Replacements in a minibinder against a HicA-like toxin

Target, the HicA-like toxin of a bacterial HicAB toxin-antitoxin system: MTIGANSDTMRHEQKIIEQMRGEPANVRFNDLFKVCETYFGTARQSGSSHAVFKMPWPGDPRVNIQNDHGKAKVYQVRQVLEAIDKLKERQS

Starting binder, 84 residues: MDVKAIAESALPDDYRVADAEEEDDGEIFVDAFVREPISEAEARAAADAISRELPGHSGYLNVFIILGDEFSVFPKSVRIPLNQ

Predicted complex (target, then binder):
Amino acid sequence: MTIGANSDTMRHEQKIIEQMRGEPANVRFNDLFKVCETYFGTARQSGSSHAVFKMPWPGDPRVNIQNDHGKAKVYQVRQVLEAIDKLKERQS
Amino acid sequence: MDVKAIAESALPDDYRVADAEEEDDGEIFVDAFVREPISEAEARAAADAISRELPGHSGYLNVFIILGDEFSVFPKSVRIPLNQ
Repeated sequence: MTIGANSDTMRHEQKIIEQMRGEPANVRFNDLFKVCETYFGTARQSGSSHAVFKMPWPGDPRVNIQNDHGKAKVYQVRQVLEAIDKLKERQS
Repeated sequence: MDVKAIAESALPDDYRVADAEEEDDGEIFVDAFVREPISEAEARAAADAISRELPGHSGYLNVFIILGDEFSVFPKSVRIPLNQ
């Protein structure tokens, strides 16, 4: 049975988002990057440690995330959560 | 080069620089917090002020200006070329 593959992907992202809300200081950069790609699309890569994502609403807002020795920065985790919440609100 | 000290010196006191880095491809990134909303023109002026302190540097300056409450406003971003 392969039904669990899609469920596992959705559970993985939801688990990352739960971690972002509860323990933003412990979020791994690679996990944050995966969440950002899911919600915002392909990043503009900049150097070896920065990724910039365009938001899909007017004003051309962008969110920058950076790899800090394998970890994400807390304020960037919070910015991503705000963007996800806004995206979900606009889609409802 | 100490990009964070440069940004702190170039910006008005109501900006708080959270992070500033130069990447290996010549890109410079500055994240700063403000307590009051700013206009697009004010955001551009902040980026210009930083760029004037980066003589001889090529590439792009990326400035992300964050309103300091949890989330009524997303960052304003400014991307400008350096050393033109």

The binder's strands lay against target Ser46, His50, Val52, Asn64 and Gln66 and the helix residue Tyr75. One binder loop met the target loop at Gly47, and another reached target Trp57 and Ala83. All structures and binding outcomes here came from prediction, and none was measured.

Each candidate was made from, and compared with, the best design so far, called the template. Residues belong to the binder unless marked as the target's.

1. Ile66Gln + Arg79Lys. Ile66 rested on target Tyr75, and Arg79 sat near the like charge of target Arg44. With both replacements in the sequence, predicted affinity was about unchanged, and the template stayed. Gln66 hydrogen-bonded to target Gln79 and Lys79 grazed target Arg62, apparently an even trade.

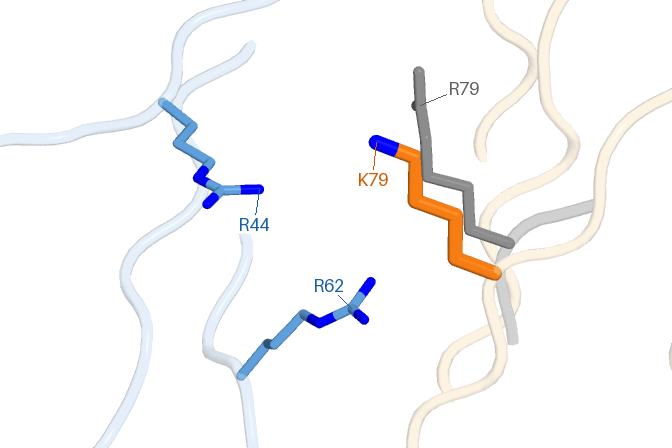
Arg79Lys near target Arg44 and Arg62, with the old side chain gray, the new one orange and target residues blue. Here and below, any dashes link polar atoms that lie close in one sampled model; the discussion ignores those that don't recur across predictions.

2. Phe64Ser + Ser72Lys. Phe64, on strand 3, lay against target Val52 and Asn64, and loop residue Ser72 brushed target Glu82. The computed effect on binding was roughly neutral, and neither was kept. Ser64 hardly reached target Asn64, while Lys72 leaned on target Glu82. Gains there and in the loops may have offset the lost ring.

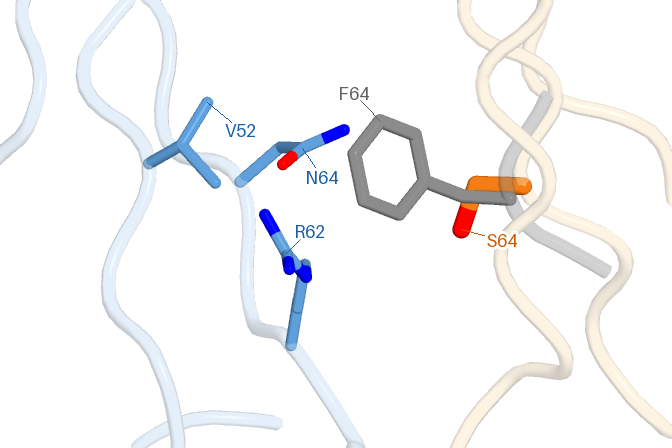
Phe64Ser with target Val52, Arg62 and Asn64.

3. Asp31Pro + Asn62His. Asp31, on strand 2, hydrogen-bonded to target Tyr75 and Gln76, and Asn62 just reached target Arg44. The pair severely impaired modelled binding and left no reliable pose. Proline lacks both the carboxylate and a backbone NH, so it may have cost those bonds and distorted the strand, though its effect was not isolated.

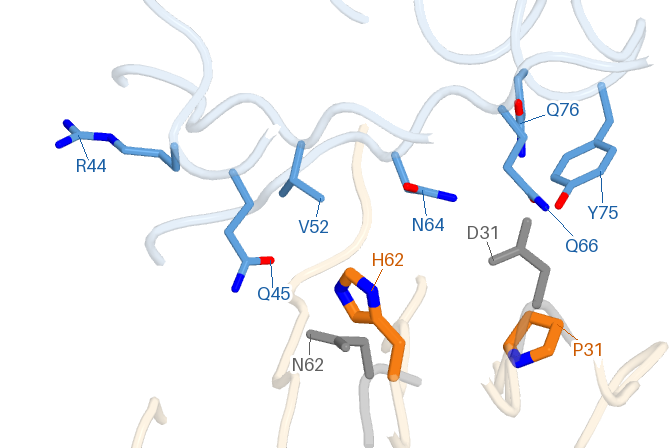
Asp31Pro + Asn62His with target Arg44, Tyr75 and Gln76.

4. Lys4Glu + Ile66Gln. Lys4, in the first helix, had no lasting target contact, and Ile66 touched target Tyr75. Once both were in, predicted affinity was higher, and this became the template. Gln66 again bonded to target Gln79, while Glu4 stayed off the interface. The same bond brought no net gain in candidate 1, so contacts alone did not explain the improvement.

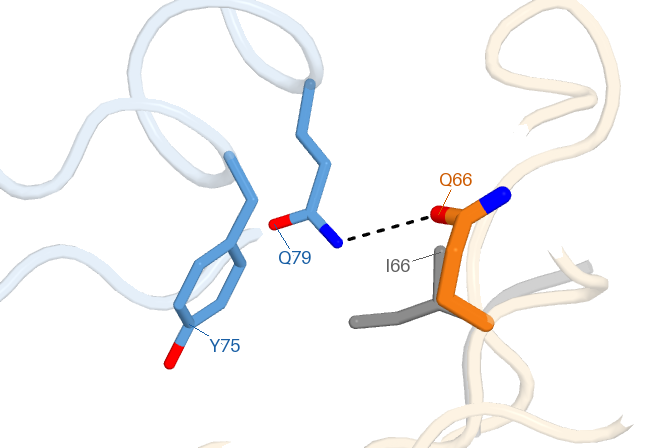
Ile66Gln with target Tyr75 and Gln79.

5. Leu67Asn + Ser72Asp. Leu67, on strand 3, made no steady target contact, and Ser72 skimmed target Glu82. The predicted effect was a large improvement, and both were carried forward. Asn67 also found no partner, but Asp72 formed a salt bridge with target Lys86, which plausibly outweighed repulsion from target Glu82.

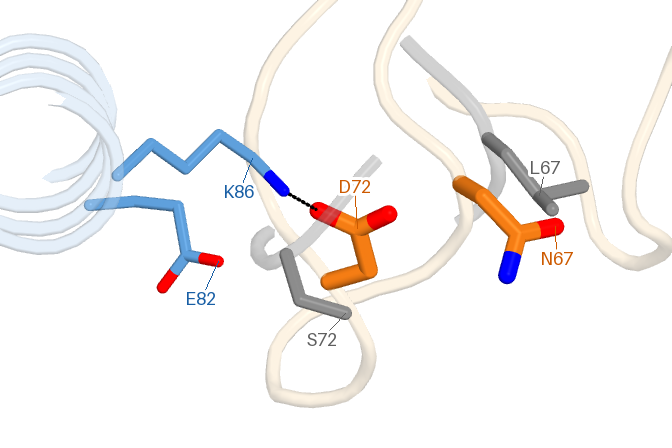
Leu67Asn + Ser72Asp with target Glu82 and Lys86.

6. Phe29His. Phe29, on strand 2, covered target Ser46, His50, Val52 and Asn64. This replacement greatly weakened computed binding. His29 hydrogen-bonded to target Ser46 and still met target His50, but lost the other two. A new hydrogen bond evidently could not replace the coverage of the larger, nonpolar ring.

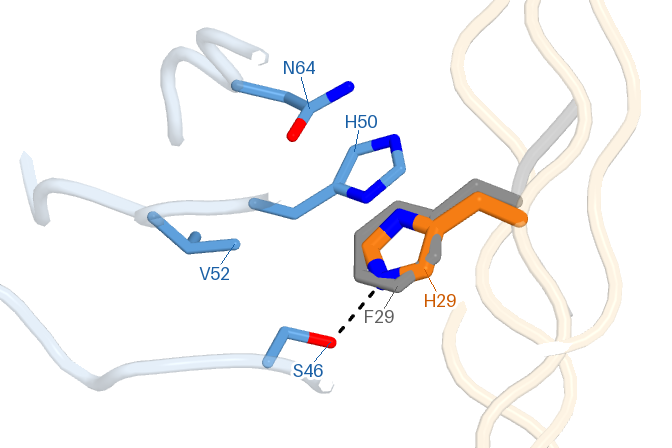
Phe29His with target Ser46, His50, Val52 and Asn64.

7. Asp31Asn. Asp31 held target Tyr75 and Gln76 by hydrogen bonds. With the amide in place, expected affinity was far lower. Asn31 still touched target Tyr75 but bonded to target Asn64 instead, and the Asp72 salt bridge disappeared. Since the two side chains are similar in size, the position probably needed the carboxylate's charge and two acceptor oxygens.

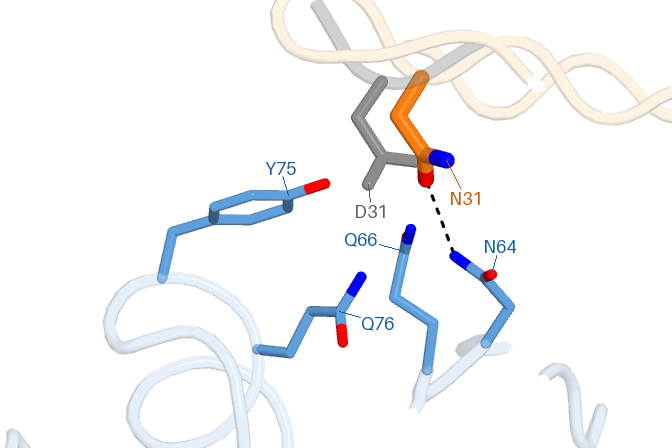
Asp31Asn with target Asn64, Tyr75 and Gln76.

8. Asp24His + Asp25Val. Loop residue Asp24 grazed target Gly47 and Ser48, while Asp25 hydrogen-bonded to target Ser46 and the backbone of target Gly47. The effect on modelled binding was a large reduction. Neither new residue held a contact, and Phe29 lost part of its packing, suggesting that the acidic loop had helped seat this edge of the binder.

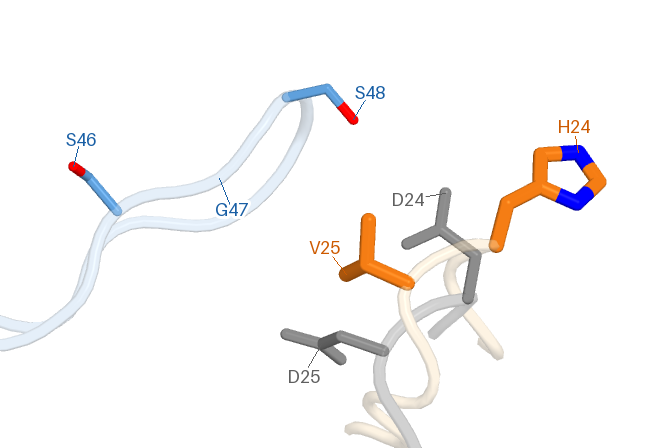
Asp24His + Asp25Val with target Ser46, Gly47 and Ser48.

9. Asp19Leu + Phe74Leu. Asp19, on strand 1, bonded to target Gln66 and touched target Lys73. Loop residue Phe74 nestled among target Met55, Trp57, Pro61, Val63, Ala83 and Lys86. Together the replacements sharply impaired predicted binding. Leu19 met target His50 and Lys73 without the hydrogen bond, and Leu74 no longer reached target Pro61, Val63 or Lys86. Either loss could have been responsible.

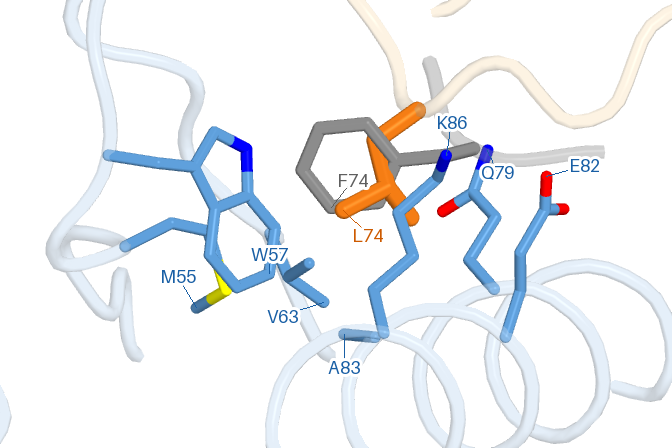
Phe74Leu with target Met55, Trp57, Val63 and Ala83.

10. Asp25Arg + Phe74Ile. Asp25 bonded to target Ser46 and Gly47, and Phe74 filled the pocket beside target Trp57. With both replaced, computed affinity was far lower, and the binder could not be placed with confidence. Arginine cannot accept hydrogen bonds as aspartate does, and isoleucine lacks a broad ring, so both may have contributed.

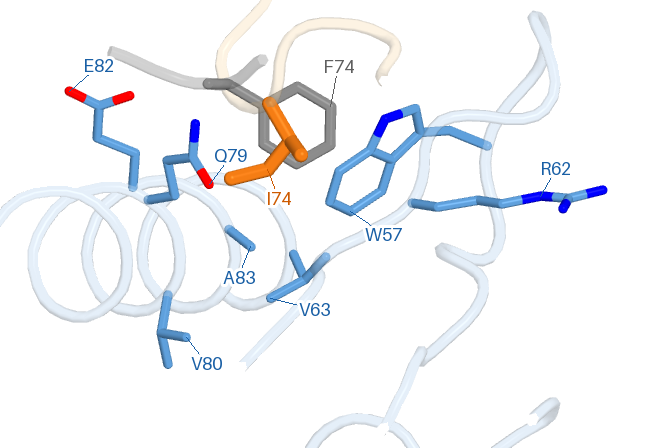
Phe74Ile with target Trp57, Val63 and Ala83.

11. Ala18Leu + Pro75Gln. Ala18, on strand 1, sat against target Tyr75, and Pro75 against target Gln79. The predicted effect was a steep drop in binding, with no dependable pose to inspect. Leucine may have crowded the tyrosine, or losing proline may have loosened the loop carrying Phe74.

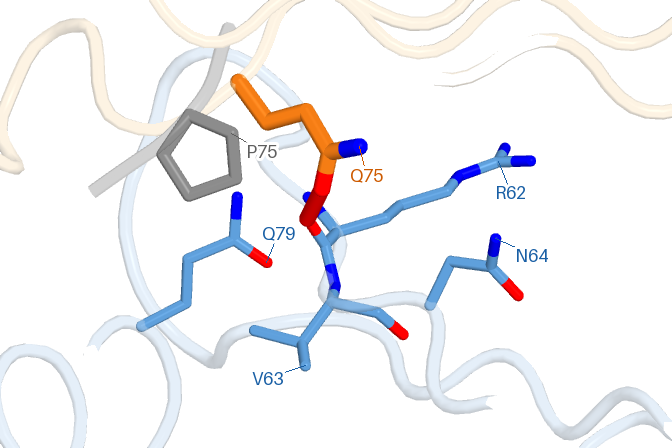
Pro75Gln with target Arg62, Val63, Asn64 and Gln79.

12. Ala18Gln + Asn62Leu. Ala18 touched target Tyr75, and in this template Asn62 hydrogen-bonded to target Arg44. Introducing the pair greatly impaired modelled binding and left the pose uncertain. Limited room at position 18 would fit both this and candidate 11, but Leu62 also removed a hydrogen-bonding group.

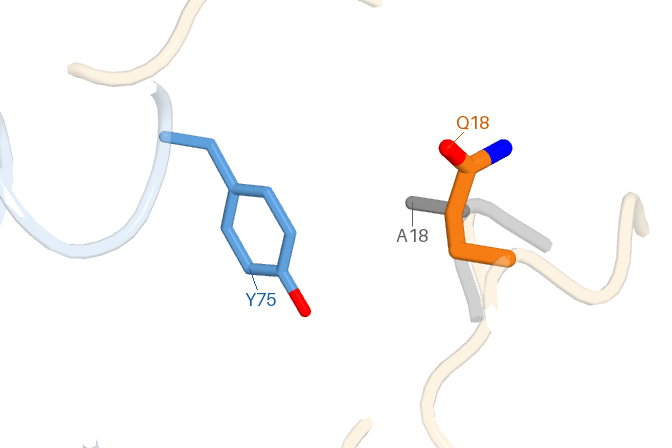
Ala18Gln with target Tyr75.

13. Phe64Tyr + Gln66Leu. Phe64 contacted target Val52, Arg62, Val63 and Asn64, and Gln66 bonded to target Gln79. Once both were replaced, predicted affinity was much lower. Tyr64 kept only target Asn64, Leu66 merely rested on target Gln79, and Glu27 and Asn62 lost their links to target Arg44. As Ser64 had been tolerated in candidate 2, added bulk or the lost polar bonds seemed likelier causes than reduced packing alone.

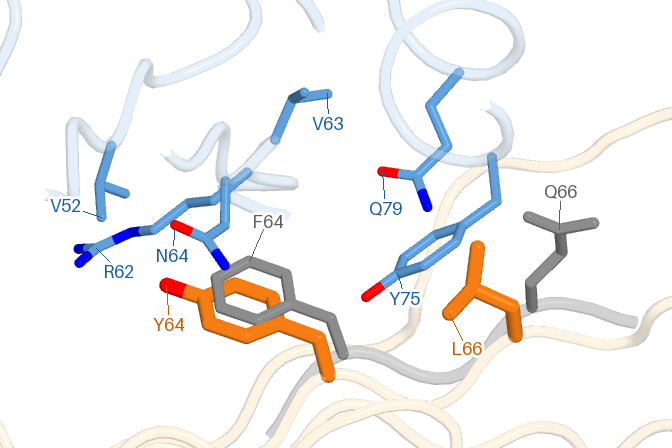
Phe64Tyr + Gln66Leu with target Val52, Asn64 and Gln79.

14. Glu27Ala + Phe29Ser. On strand 2, Glu27 formed a salt bridge with target Arg44, and Phe29 covered the patch around target His50 and Val52. The computed effect was a large loss of binding, and no trustworthy pose emerged. The short side chains presumably supplied neither the charge pair nor the packing.

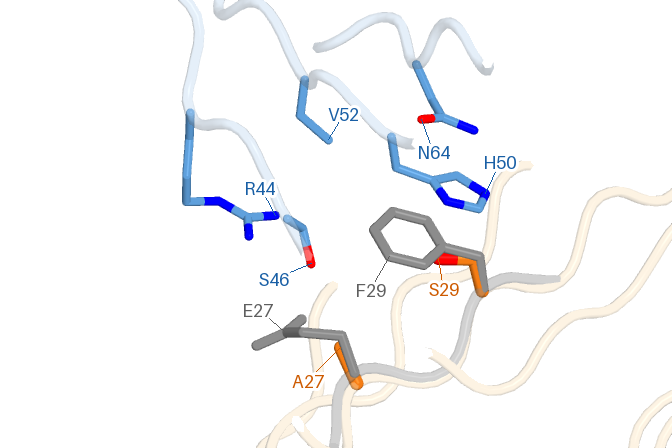
Glu27Ala + Phe29Ser, laid onto the template's pose, with target Arg44, His50 and Val52.

15. Phe71Gly. In this template, loop residue Phe71 had no steady target contact. The replacement improved predicted binding and joined the template. Gly71 only brushed target Glu82, and elsewhere Asp24 gained a hydrogen bond to target Ser48. The local contacts offered no clear explanation, though glycine may have eased the loop carrying Asp72 and Phe74.

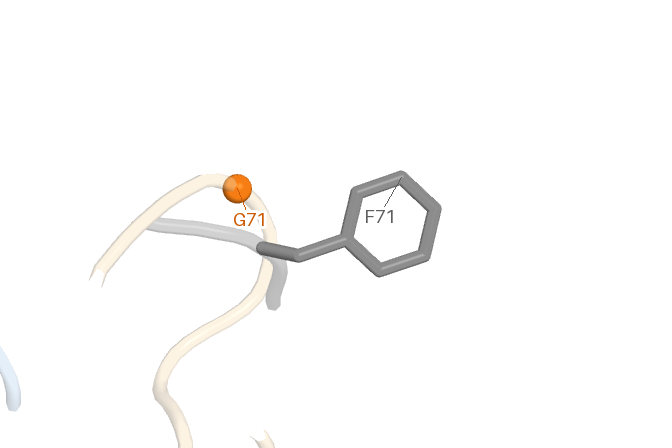
Phe71Gly, with no target residue close enough to be drawn.

16. Asp72Ser. Asp72 paired with target Lys86 while lying near target Glu82. With serine restored, expected affinity was far lower. Ser72 scarcely reached target Glu82 and made no salt bridge. This single reversal isolated the value of Asp72, most likely its attraction to the lysine.

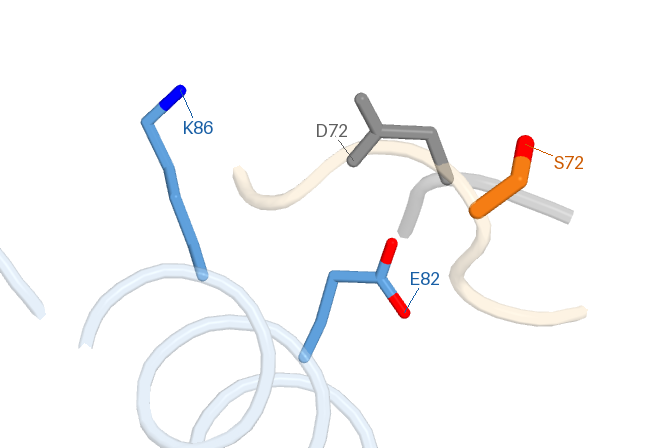
Asp72Ser with target Glu82 and Lys86.

17. Glu23Met + Phe74Gln. Glu23, on strand 1, hydrogen-bonded to target Ser48, Ser49 and His50, and Phe74 occupied the pocket at target Trp57. The modelled effect was a large reduction in binding. Met23 lay on target Ser46 and His50 without those bonds, while Gln74 touched target Ala83 and bonded to the backbone of target Gln79. Both probably mismatched their sites, one polar and the other largely nonpolar.

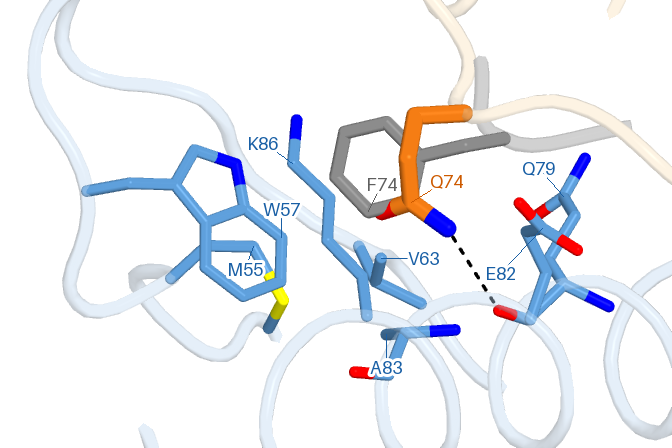
Phe74Gln with target Trp57, Gln79 and Ala83.

The best design was candidate 15, carrying Lys4Glu + Ile66Gln + Leu67Asn + Phe71Gly + Ser72Asp. It had a confidently modelled interface and was predicted to bind far better than the start.

Final sequence: MDVEAIAESALPDDYRVADAEEEDDGEIFVDAFVREPISEAEARAAADAISRELPGHSGYLNVFIQNGDEGDVFPKSVRIPLNQ

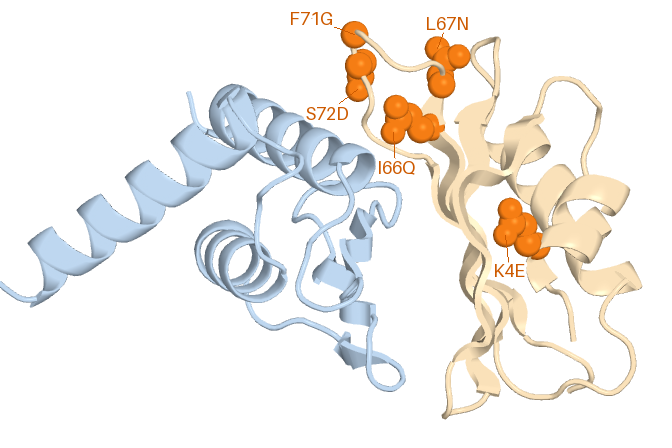
The final complex, with the target pale blue, the binder pale orange and side chains that differ from the start as orange spheres.

Against this target, the predictions most clearly favored three binder side chains, each tested alone: phenylalanine at 29 over target His50 and Val52, aspartate at 31 facing target Tyr75 and Gln76, and aspartate at 72 beside target Lys86. They also preferred glycine to phenylalanine at 71.

Paired replacements gave less direct support to Phe74 in the pocket at target Trp57, acidic residues at 23 to 25 along target Ser46 to His50, a small Ala18 against target Tyr75, and Gln66 bonding to target Gln79. Overall, the predictions favored keeping aromatic rings on the nonpolar patches and carboxylates opposite the target's hydrogen-bond donors and positive charges, and they argued against shrinking the rings at 29 and 74, neutralizing those acids or adding bulk at 18.